# Mutating a minibinder against Adhaeribacter aerolatus inorganic diphosphatase

The target is inorganic diphosphatase from Adhaeribacter aerolatus.

Target sequence: MVAGCKTDYQHLPTFSEQKQLQVVILTPAGSNHPQAYDAQKKTFVNMQDAGLPASIKFLPAPANLGFIPSTALKNAETAESYPLQALVLAESVATGTVVEVIPIGTLTLQIADETNYVIVTIPAKPSEQVVAAATLAELKTKYPAAKEIIQQWFLHHNPNQKARLGGWHDEKYTEDLIRRWLE

Starting binder sequence: NREERAVEKFAALARRLAEKYSSGVVFRLMREYMLEILNNLGNRGERRRLRRRLRRILRRALREARR

The two are predicted to dock like this:
Amino acid sequence: MVAGCKTDYQHLPTFSEQKQLQVVILTPAGSNHPQAYDAQKKTFVNMQDAGLPASIKFLPAPANLGFIPSTALKNAETAESYPLQALVLAESVATGTVVEVIPIGTLTLQIADETNYVIVTIPAKPSEQVVAAATLAELKTKYPAAKEIIQQWFLHHNPNQKARLGGWHDEKYTEDLIRRWLE
Amino acid sequence: NREERAVEKFAALARRLAEKYSSGVVFRLMREYMLEILNNLGNRGERRRLRRRLRRILRRALREARR
Repeated sequence: MVAGCKTDYQHLPTFSEQKQLQVVILTPAGSNHPQAYDAQKKTFVNMQDAGLPASIKFLPAPANLGFIPSTALKNAETAESYPLQALVLAESVATGTVVEVIPIGTLTLQIADETNYVIVTIPAKPSEQVVAAATLAELKTKYPAAKEIIQQWFLHHNPNQKARLGGWHDEKYTEDLIRRWLE
Repeated sequence: NREERAVEKFAALARRLAEKYSSGVVFRLMREYMLEILNNLGNRGERRRLRRRLRRILRRALREARR
């Protein structure tokens, strides 16, 4: 490694040394400035700077958006791939922070006849948890309003998507999804 | 016509972005513009055809930028 080398966030381990799932934060909670990660240049990119203002005409993100490193969900039609998307239910966390998480479920959406996945997680550290629900069942029973807020945000935050609800899926589905798309 | 103008603008932007960003970022950025075009110009049957056309243009722009 040469001084000034940038971290390769896309190829960080999917699981930490403590065997906890990791998420790289792209867009902090409350931000209306969506971020992407350019894995070749190893830099975080503000999507608005690309000449297509991606200003959301809806509420800012209700929690932190990121990706699961060393995963690659493949689009069969294009052969393009991108990491699995995750939501981390916590206070705002800066872009590029790596958070250890507990996956509690998967929200699926139908957008342009394609299934899109959001892996919903909480921080592994109890002191960082704002929603003390480690399973989908707990989220449904203890925090039904949080589940509904998450769902409605993803359905409506981008008017061009015309998203339809696919469903909510439990921890087992979520584990299988992550395993399927491990690099 | 309106489709050809939209396609030309799409292609020009794809080429510009492909020179600056890697393919993953370009695909993510151009997906938003593609959805806008499909919503404004395509009915259900035409949306599938137009989507394929736009994806081909995007792939070409990315291949050319690697050269």

All structures and binding effects described here are computed predictions, and none has been measured.

1. Under M34R, predicted affinity for the target goes up. M34, in the binder's second helix, makes no consistent contact with the target, whereas the arginine forms salt bridges with target E80 and E114, both on strands. A long, positively charged side chain suits this pair of carboxylates, and the charge pairing is the likely source of the gain. Elsewhere, binder L13 replaces L17, Y21 and L29 against target A50, L17 moves to target Q48, and binder N40 picks up a hydrogen bond to the backbone of target N160. This variant becomes the working design.

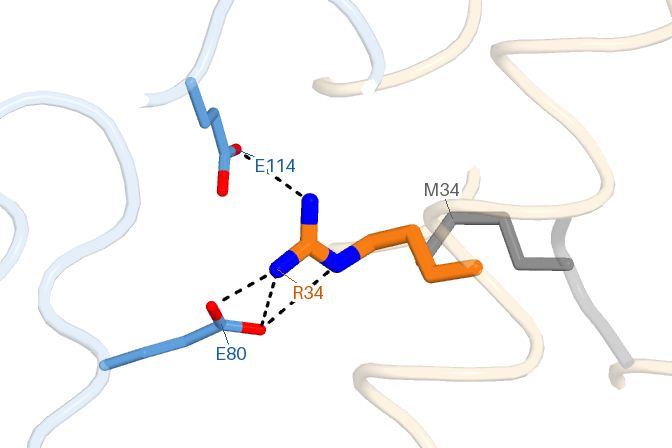
M34R near target E80 and E114, with the old side chain in gray, the new one in orange and the target's residues in blue. These views use one predicted model apiece and draw its polar contacts as dashes; the text goes by what most predictions agree on, which may be fewer bonds.

2. Grafting R31N onto the working design is predicted to loosen its grip on the target severely. R31 sits about one turn before R34 on the second helix, where it packs against target Y82 and hydrogen bonds to both Y82 and N116. Asparagine can hydrogen bond too, but it is much shorter and has no charge, so it may be unable to do the same job in this setting. The variant cannot be placed on the target with confidence, which leaves that explanation untested. R31 stays.

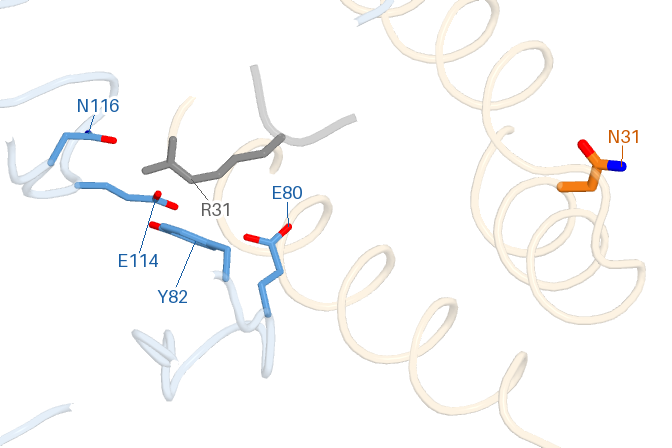
R31N, laid onto the earlier design's pose, with target E80, Y82, E114 and N116.

3. The L35F+R51K variant is likely to bind far less avidly than the working design. L35, in the second helix, packs against target I111. R51, in the third, forms salt bridges with target E77 and E114 and hydrogen bonds to the backbone of A112. Phenylalanine adds bulk, while lysine keeps the charge but gives up the broad guanidinium group that can serve several partners at once. Either could be costly, and with no reliable model of the complex and both changed together, we cannot assign the loss. Neither is kept.

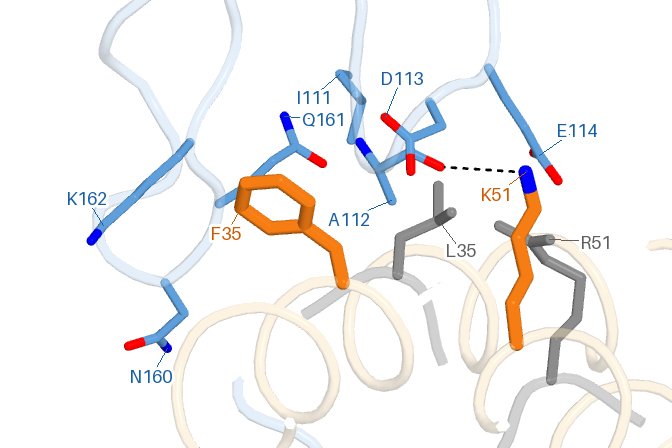
L35F+R51K with target I111, A112, D113, E114, N160, Q161 and K162.

4. For this binder, N39S is predicted to help binding. N39, late in the second helix, only packs against target K162. Serine keeps that contact, adds packing against target Q161 and hydrogen bonds to the K162 backbone. A plausible reading is that the smaller polar side chain fits more closely against this stretch of main chain. Across the interface, binder L17 and Y21 return to target A50, L13 leaves it, L17 lets go of target Q48, and binder L29 reaches target L52. The working design now carries M34R+N39S.

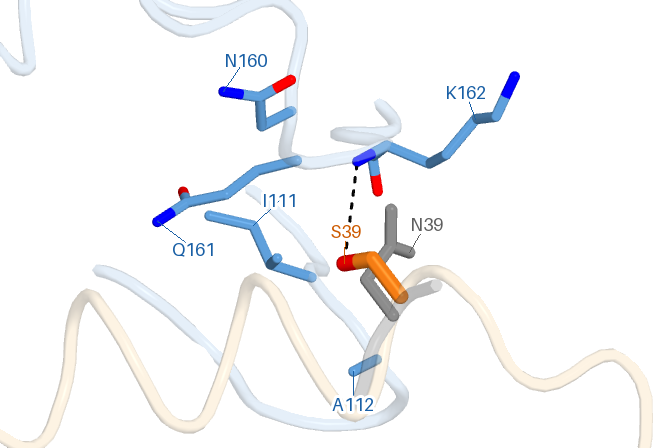
N39S with target I111, A112, N160, Q161 and K162.

5. With L35F alone, computed affinity drops sharply. In the working design, L35 rests against target I111 and Q161, and with phenylalanine there the prediction no longer settles on a convincing complex. Both side chains are hydrophobic, so the trouble is probably shape: a rigid, flat ring may not fit where the branched leucine does. This mutation could by itself account for the loss in variant 3, which therefore says little about R51K. L35 is retained.

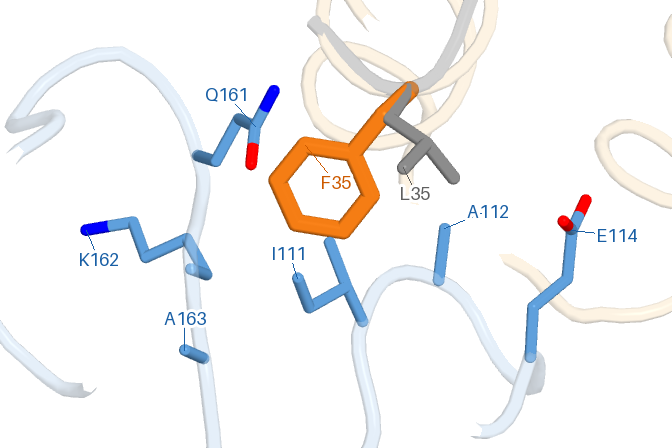
L35F, laid onto the earlier design's pose, with target I111, A112, E114, Q161, K162 and A163.

6. Adding F27D+R31N to the working design leaves its predicted grip about the same. At position 27, early in the second helix, aspartate packs against target E80 as phenylalanine did. N31 still lies against target Y82 but lacks the arginine's hydrogen bonds to Y82 and N116, and binder L17 gains a contact with target L52. This is surprising, since R31N alone was so damaging and we have now put an acid beside a glutamate. Either F27D or the N39S acquired since then may compensate, but the contacts do not show how. Evidently the R31 hydrogen bonds are dispensable in some settings. The pair is not carried forward.

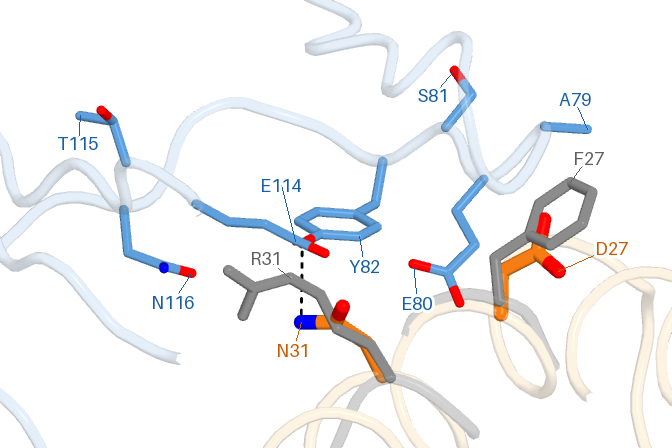
F27D+R31N with target A79, E80, S81, Y82, E114, T115 and N116.

7. The R31F variant is expected to bind much less avidly than the working design. The phenylalanine packs against target Y82 but cannot hydrogen bond to it or to N116. New contacts elsewhere, binder L17 with target L52 and a salt bridge from binder R44 to target D113, do not make up the difference. Variant 6 lost the same hydrogen bonds without harm, so their absence is not the whole story. A bulky nonpolar ring may also be a poor match for this polar patch. We keep R31.

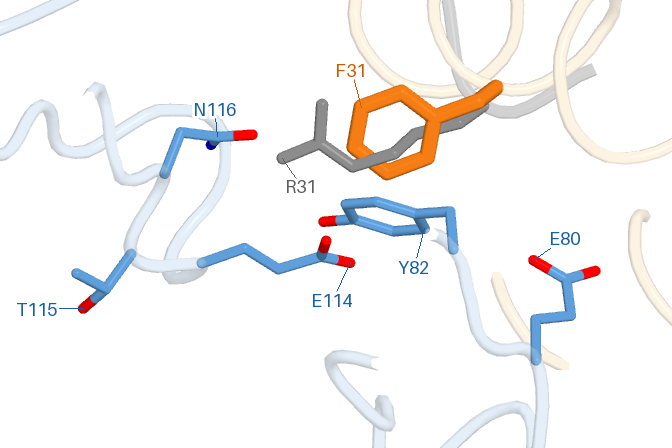
R31F with target E80, Y82, E114, T115 and N116.

8. L35F+R47L strongly hinders binding in the prediction. Besides replacing the leucine that lies against target I111 and Q161, it removes a third-helix arginine that packs on target A112 and forms a salt bridge with D113. Leucine could not maintain that charge pair. However, no dependable binding mode emerges, just as with L35F alone, so we learn nothing separate about R47L. Both mutations are dropped.

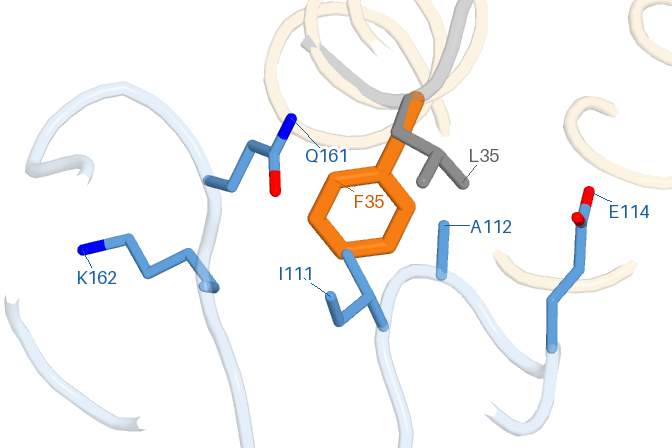
L35F, laid onto the earlier design's pose, with target I111, A112, E114, Q161 and K162.

9. Under E36Y+R59Q, modelled affinity holds roughly steady. Tyrosine at 36, in the second helix, packs against target N160 as the glutamate did. In the third helix, R59 only grazes target A79, and glutamine makes fuller contact with it. Binder R28, E32 and L38 gain packing against target M47, L52 and A112, respectively, while S39 loses its hydrogen bond to the target K162 backbone. Neither replaced residue was in a salt bridge with the target, which may be why the changes are tolerated, although opposing effects could also cancel. The working design is unchanged.

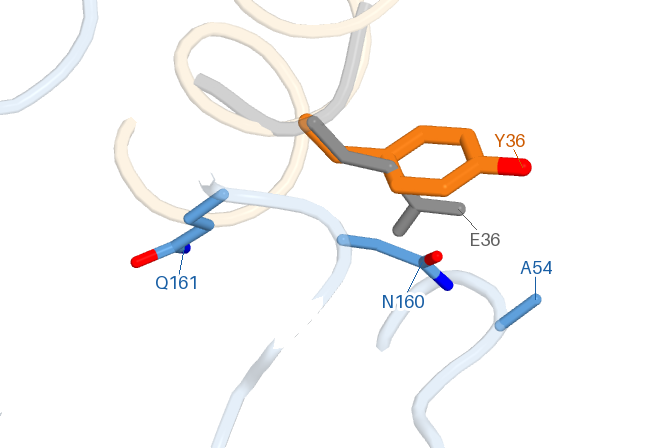
E36Y with target A54, N160 and Q161.

10. Introducing S22L+R34N is predicted to loosen the working design's grip drastically. S22, in the loop between the first two helices, hydrogen bonds to target D38 through both backbone and side chain, and packs against Q40. Leucine has no hydroxyl to offer and needs more room. R34N, meanwhile, takes away the charge that pairs with target E80 and E114. The variant has no trustworthy bound structure, and although both mutations look chemically unfavorable, their effects cannot be separated. Neither is adopted.

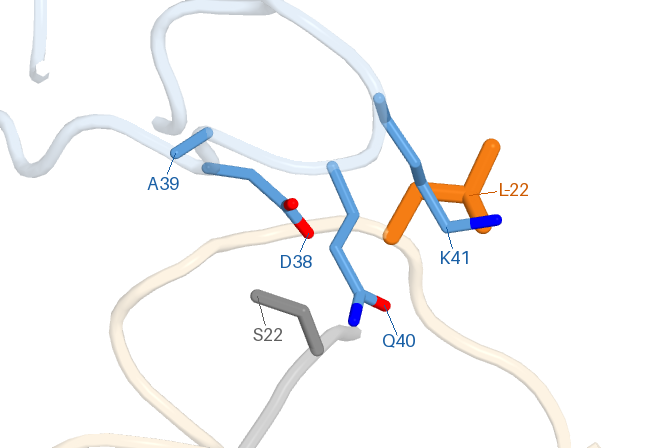
S22L, laid onto the earlier design's pose, with target D38, A39, Q40 and K41.

11. The L17E variant is likely to bind far more weakly than the working design. L17, in the first helix, packs against A50 in a target loop. A methyl group offers a carboxylate nothing in return for the water it would have to shed, so the position probably needs a nonpolar side chain. The leucine may also help hold the binder's own helices together. The glutamate variant is not placed confidently enough to distinguish these ideas, and L17 stays.

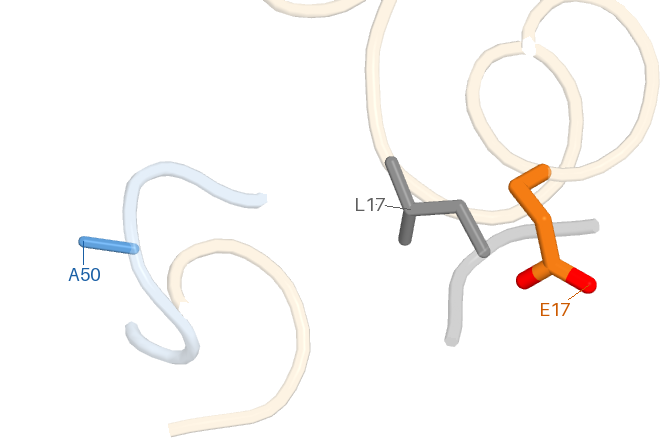
L17E with target A50.

12. For this binder, F27A is predicted to be essentially binding-neutral. The phenylalanine packs against target E80, which the alanine hardly reaches. Binder L17 gains a contact with target L52, and binder R51 loses its packing and salt bridge with target E77. Taken with variant 6, this suggests that the ring at 27 contributes little, as we might expect of a nonpolar group lying against an acid. It also hints that R51 can spare E77 while keeping its other partners. With no gain, the mutation is not kept.

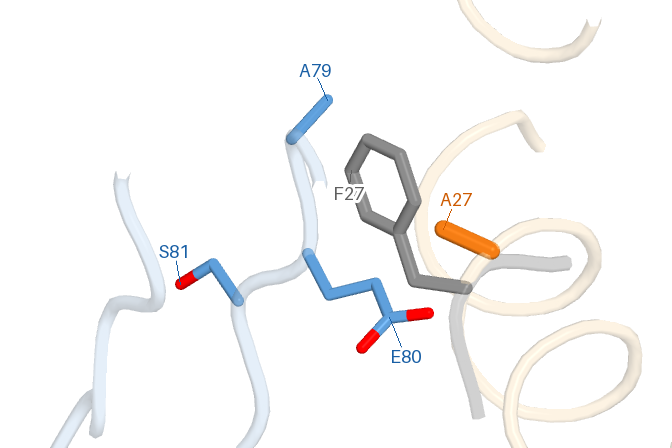
F27A with target A79, E80 and S81.

13. Under R16E+L38K, predicted affinity falls steeply. R16, in the first helix, only brushes target G51, and the glutamate likewise skims A50 and G51. L38, in the second helix, is on the fringe of target A112 and E114, whereas lysine packs against A112 and forms a salt bridge with E114. That looks attractive locally, but binder L17 and Y21 lose target A50, and binder L29 loses target L52. A new salt bridge is thus no guarantee of a better design, though this pair cannot tell us which mutation is responsible. Both are discarded.

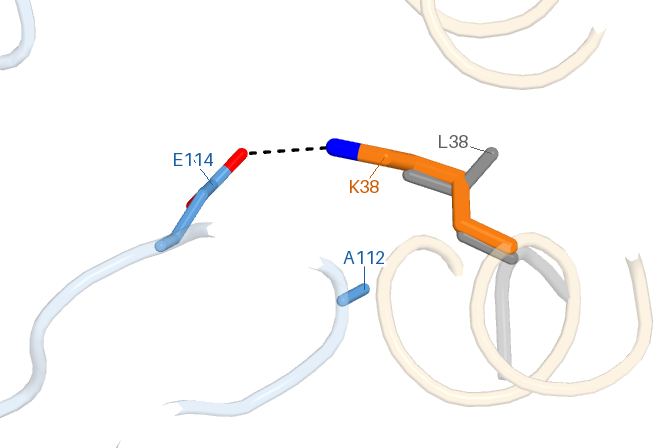
L38K with target A112 and E114.

14. Grafting R51M onto the working design greatly weakens its computed hold on the target. From the third helix, R51 packs against target E77, T78 and E114, forms salt bridges with the glutamates and hydrogen bonds to the A112 backbone. Methionine retains much of the length but has neither the charge nor a side-chain hydrogen bond donor, and no confident arrangement of the complex remains. Since this is a single mutation, we can reasonably infer that this acidic patch needs the arginine's polar head, and that packing alone will not do. R51 is retained.

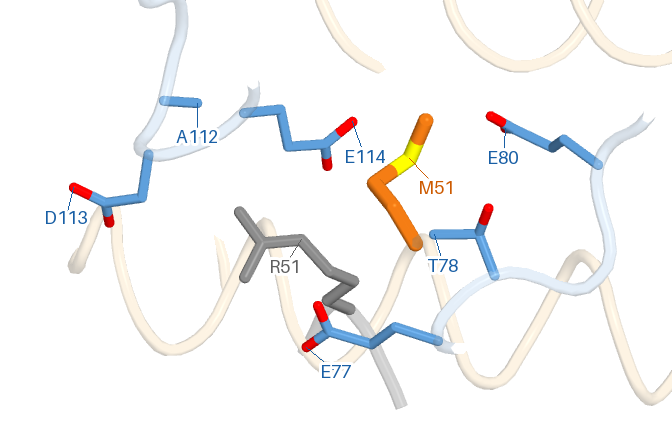
R51M, laid onto the earlier design's pose, with target E77, T78, E80, A112, D113 and E114.

15. The Y21G+R44A variant is expected to bind less avidly than the working design. Y21, in the loop after the first helix, covers target V45 and A50, while glycine only just meets Q40. R44, in the third helix, packs against target D113, and alanine scarcely does. Binder L17 also leaves target A50, S39 loses its bond to the target K162 backbone, and R51 no longer packs on target E114. In exchange, binder R28 and E32 pack on target M47 and L52, and binder Y33 hydrogen bonds to the target G51 backbone. Lost packing and a more flexible loop could explain the decline, but neither mutation is isolated. The working design stands.

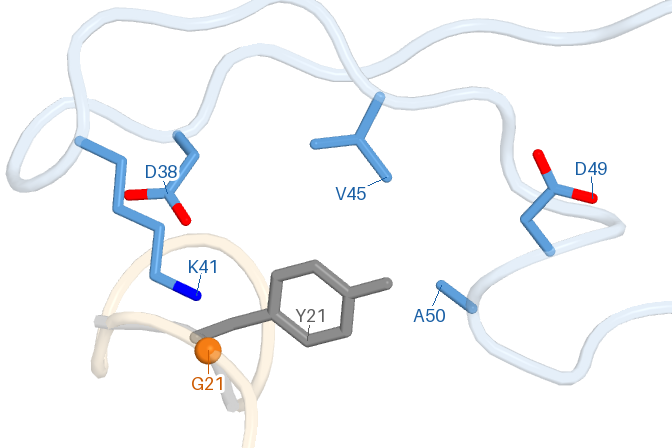
Y21G with target D38, K41, V45, D49 and A50.

16. On its own, R16E is predicted to hinder binding severely. The arginine makes only a glancing contact with target G51, yet the glutamate variant yields no credible bound structure. The contacts do not explain this. Reversing the charge might disturb the first helix or weaken longer-range attraction to the target's acidic residues, but that is conjecture. R16E would be sufficient to explain variant 13, leaving the effect of L38K open. R16 stays.

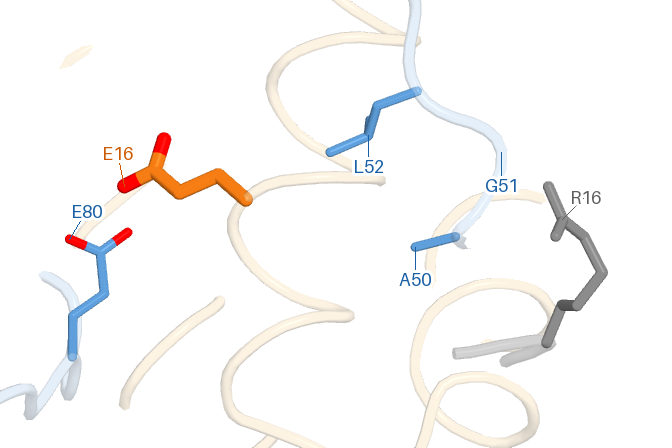
R16E, laid onto the earlier design's pose, with target A50, G51, L52 and E80.

17. Under L29M+E36Q, predicted affinity goes up. Both positions lie in the second helix. L29 packs against target M47 and L52, and methionine keeps M47 while trading L52 for Q48. Glutamine at 36 packs against target N160 just as glutamate did, without the charge. Binder L13 takes over target A50 from L17 and Y21, L17 moves to target Q48, and binder V25 gains target Y37. The flexible methionine may fit this surface better, or removing a negative charge may help against an acidic target, but the two mutations share the credit. S39 loses its hydrogen bond to the target K162 backbone, so that particular bond appears unnecessary. Both mutations are carried forward.

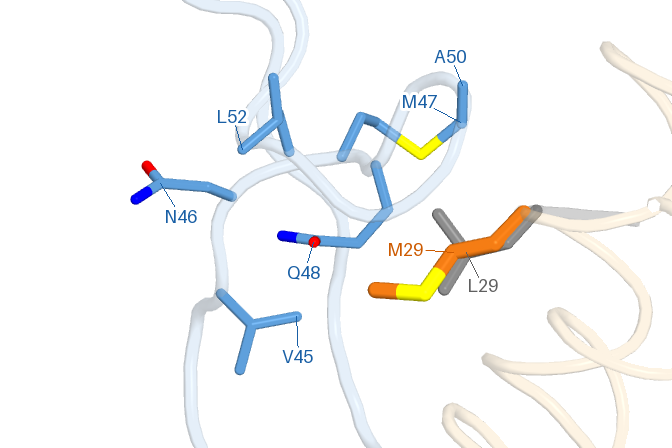
L29M with target V45, N46, M47, Q48, A50 and L52.

The best design of the run is L29M+M34R+E36Q+N39S. It has a confidently modelled interface and is predicted to bind far better than the starting binder.

Final binder sequence: NREERAVEKFAALARRLAEKYSSGVVFRMMREYRLQILSNLGNRGERRRLRRRLRRILRRALREARR

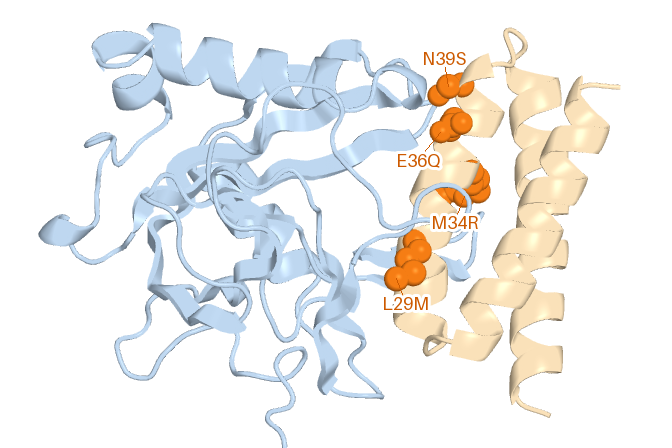
The whole final complex, with the target in pale blue, the binder in pale orange and the side chains that differ from the start as orange spheres.

The predictions favor, above all, long cationic side chains facing the target's acidic patch: binder R34 against target E80 and E114, and binder R51 against target E77, E114 and the A112 backbone. Single mutations support both, with methionine the poorer choice at each. Binder R44 and R47 pair with target D113 in the final model, although neither was tested alone. Arginine is also the safest choice at 31, against target Y82 and N116, where phenylalanine fares badly and asparagine is tolerated only alongside other changes.

Around that patch, the predictions favor a close fit. That means leucine at binder position 35, against target I111 and Q161, and a small polar serine at 39, beside target Q161 and K162. The target surface from V45 to A50 suits nonpolar packing, supplied by binder L13, L17, Y21 and M29, while binder S22 hydrogen bonds to target D38 and Q40. Of these, only L17 was changed in isolation. Positions 27, 36 and 59 appear more permissive, with the best design using glutamine at 36.

The changes to avoid, on these predictions, are phenylalanine at 31 or 35, loss of the charged head at 51, and glutamate at 16 or 17. Position 16 is a reminder that a residue can matter even when it has almost no contact with the target.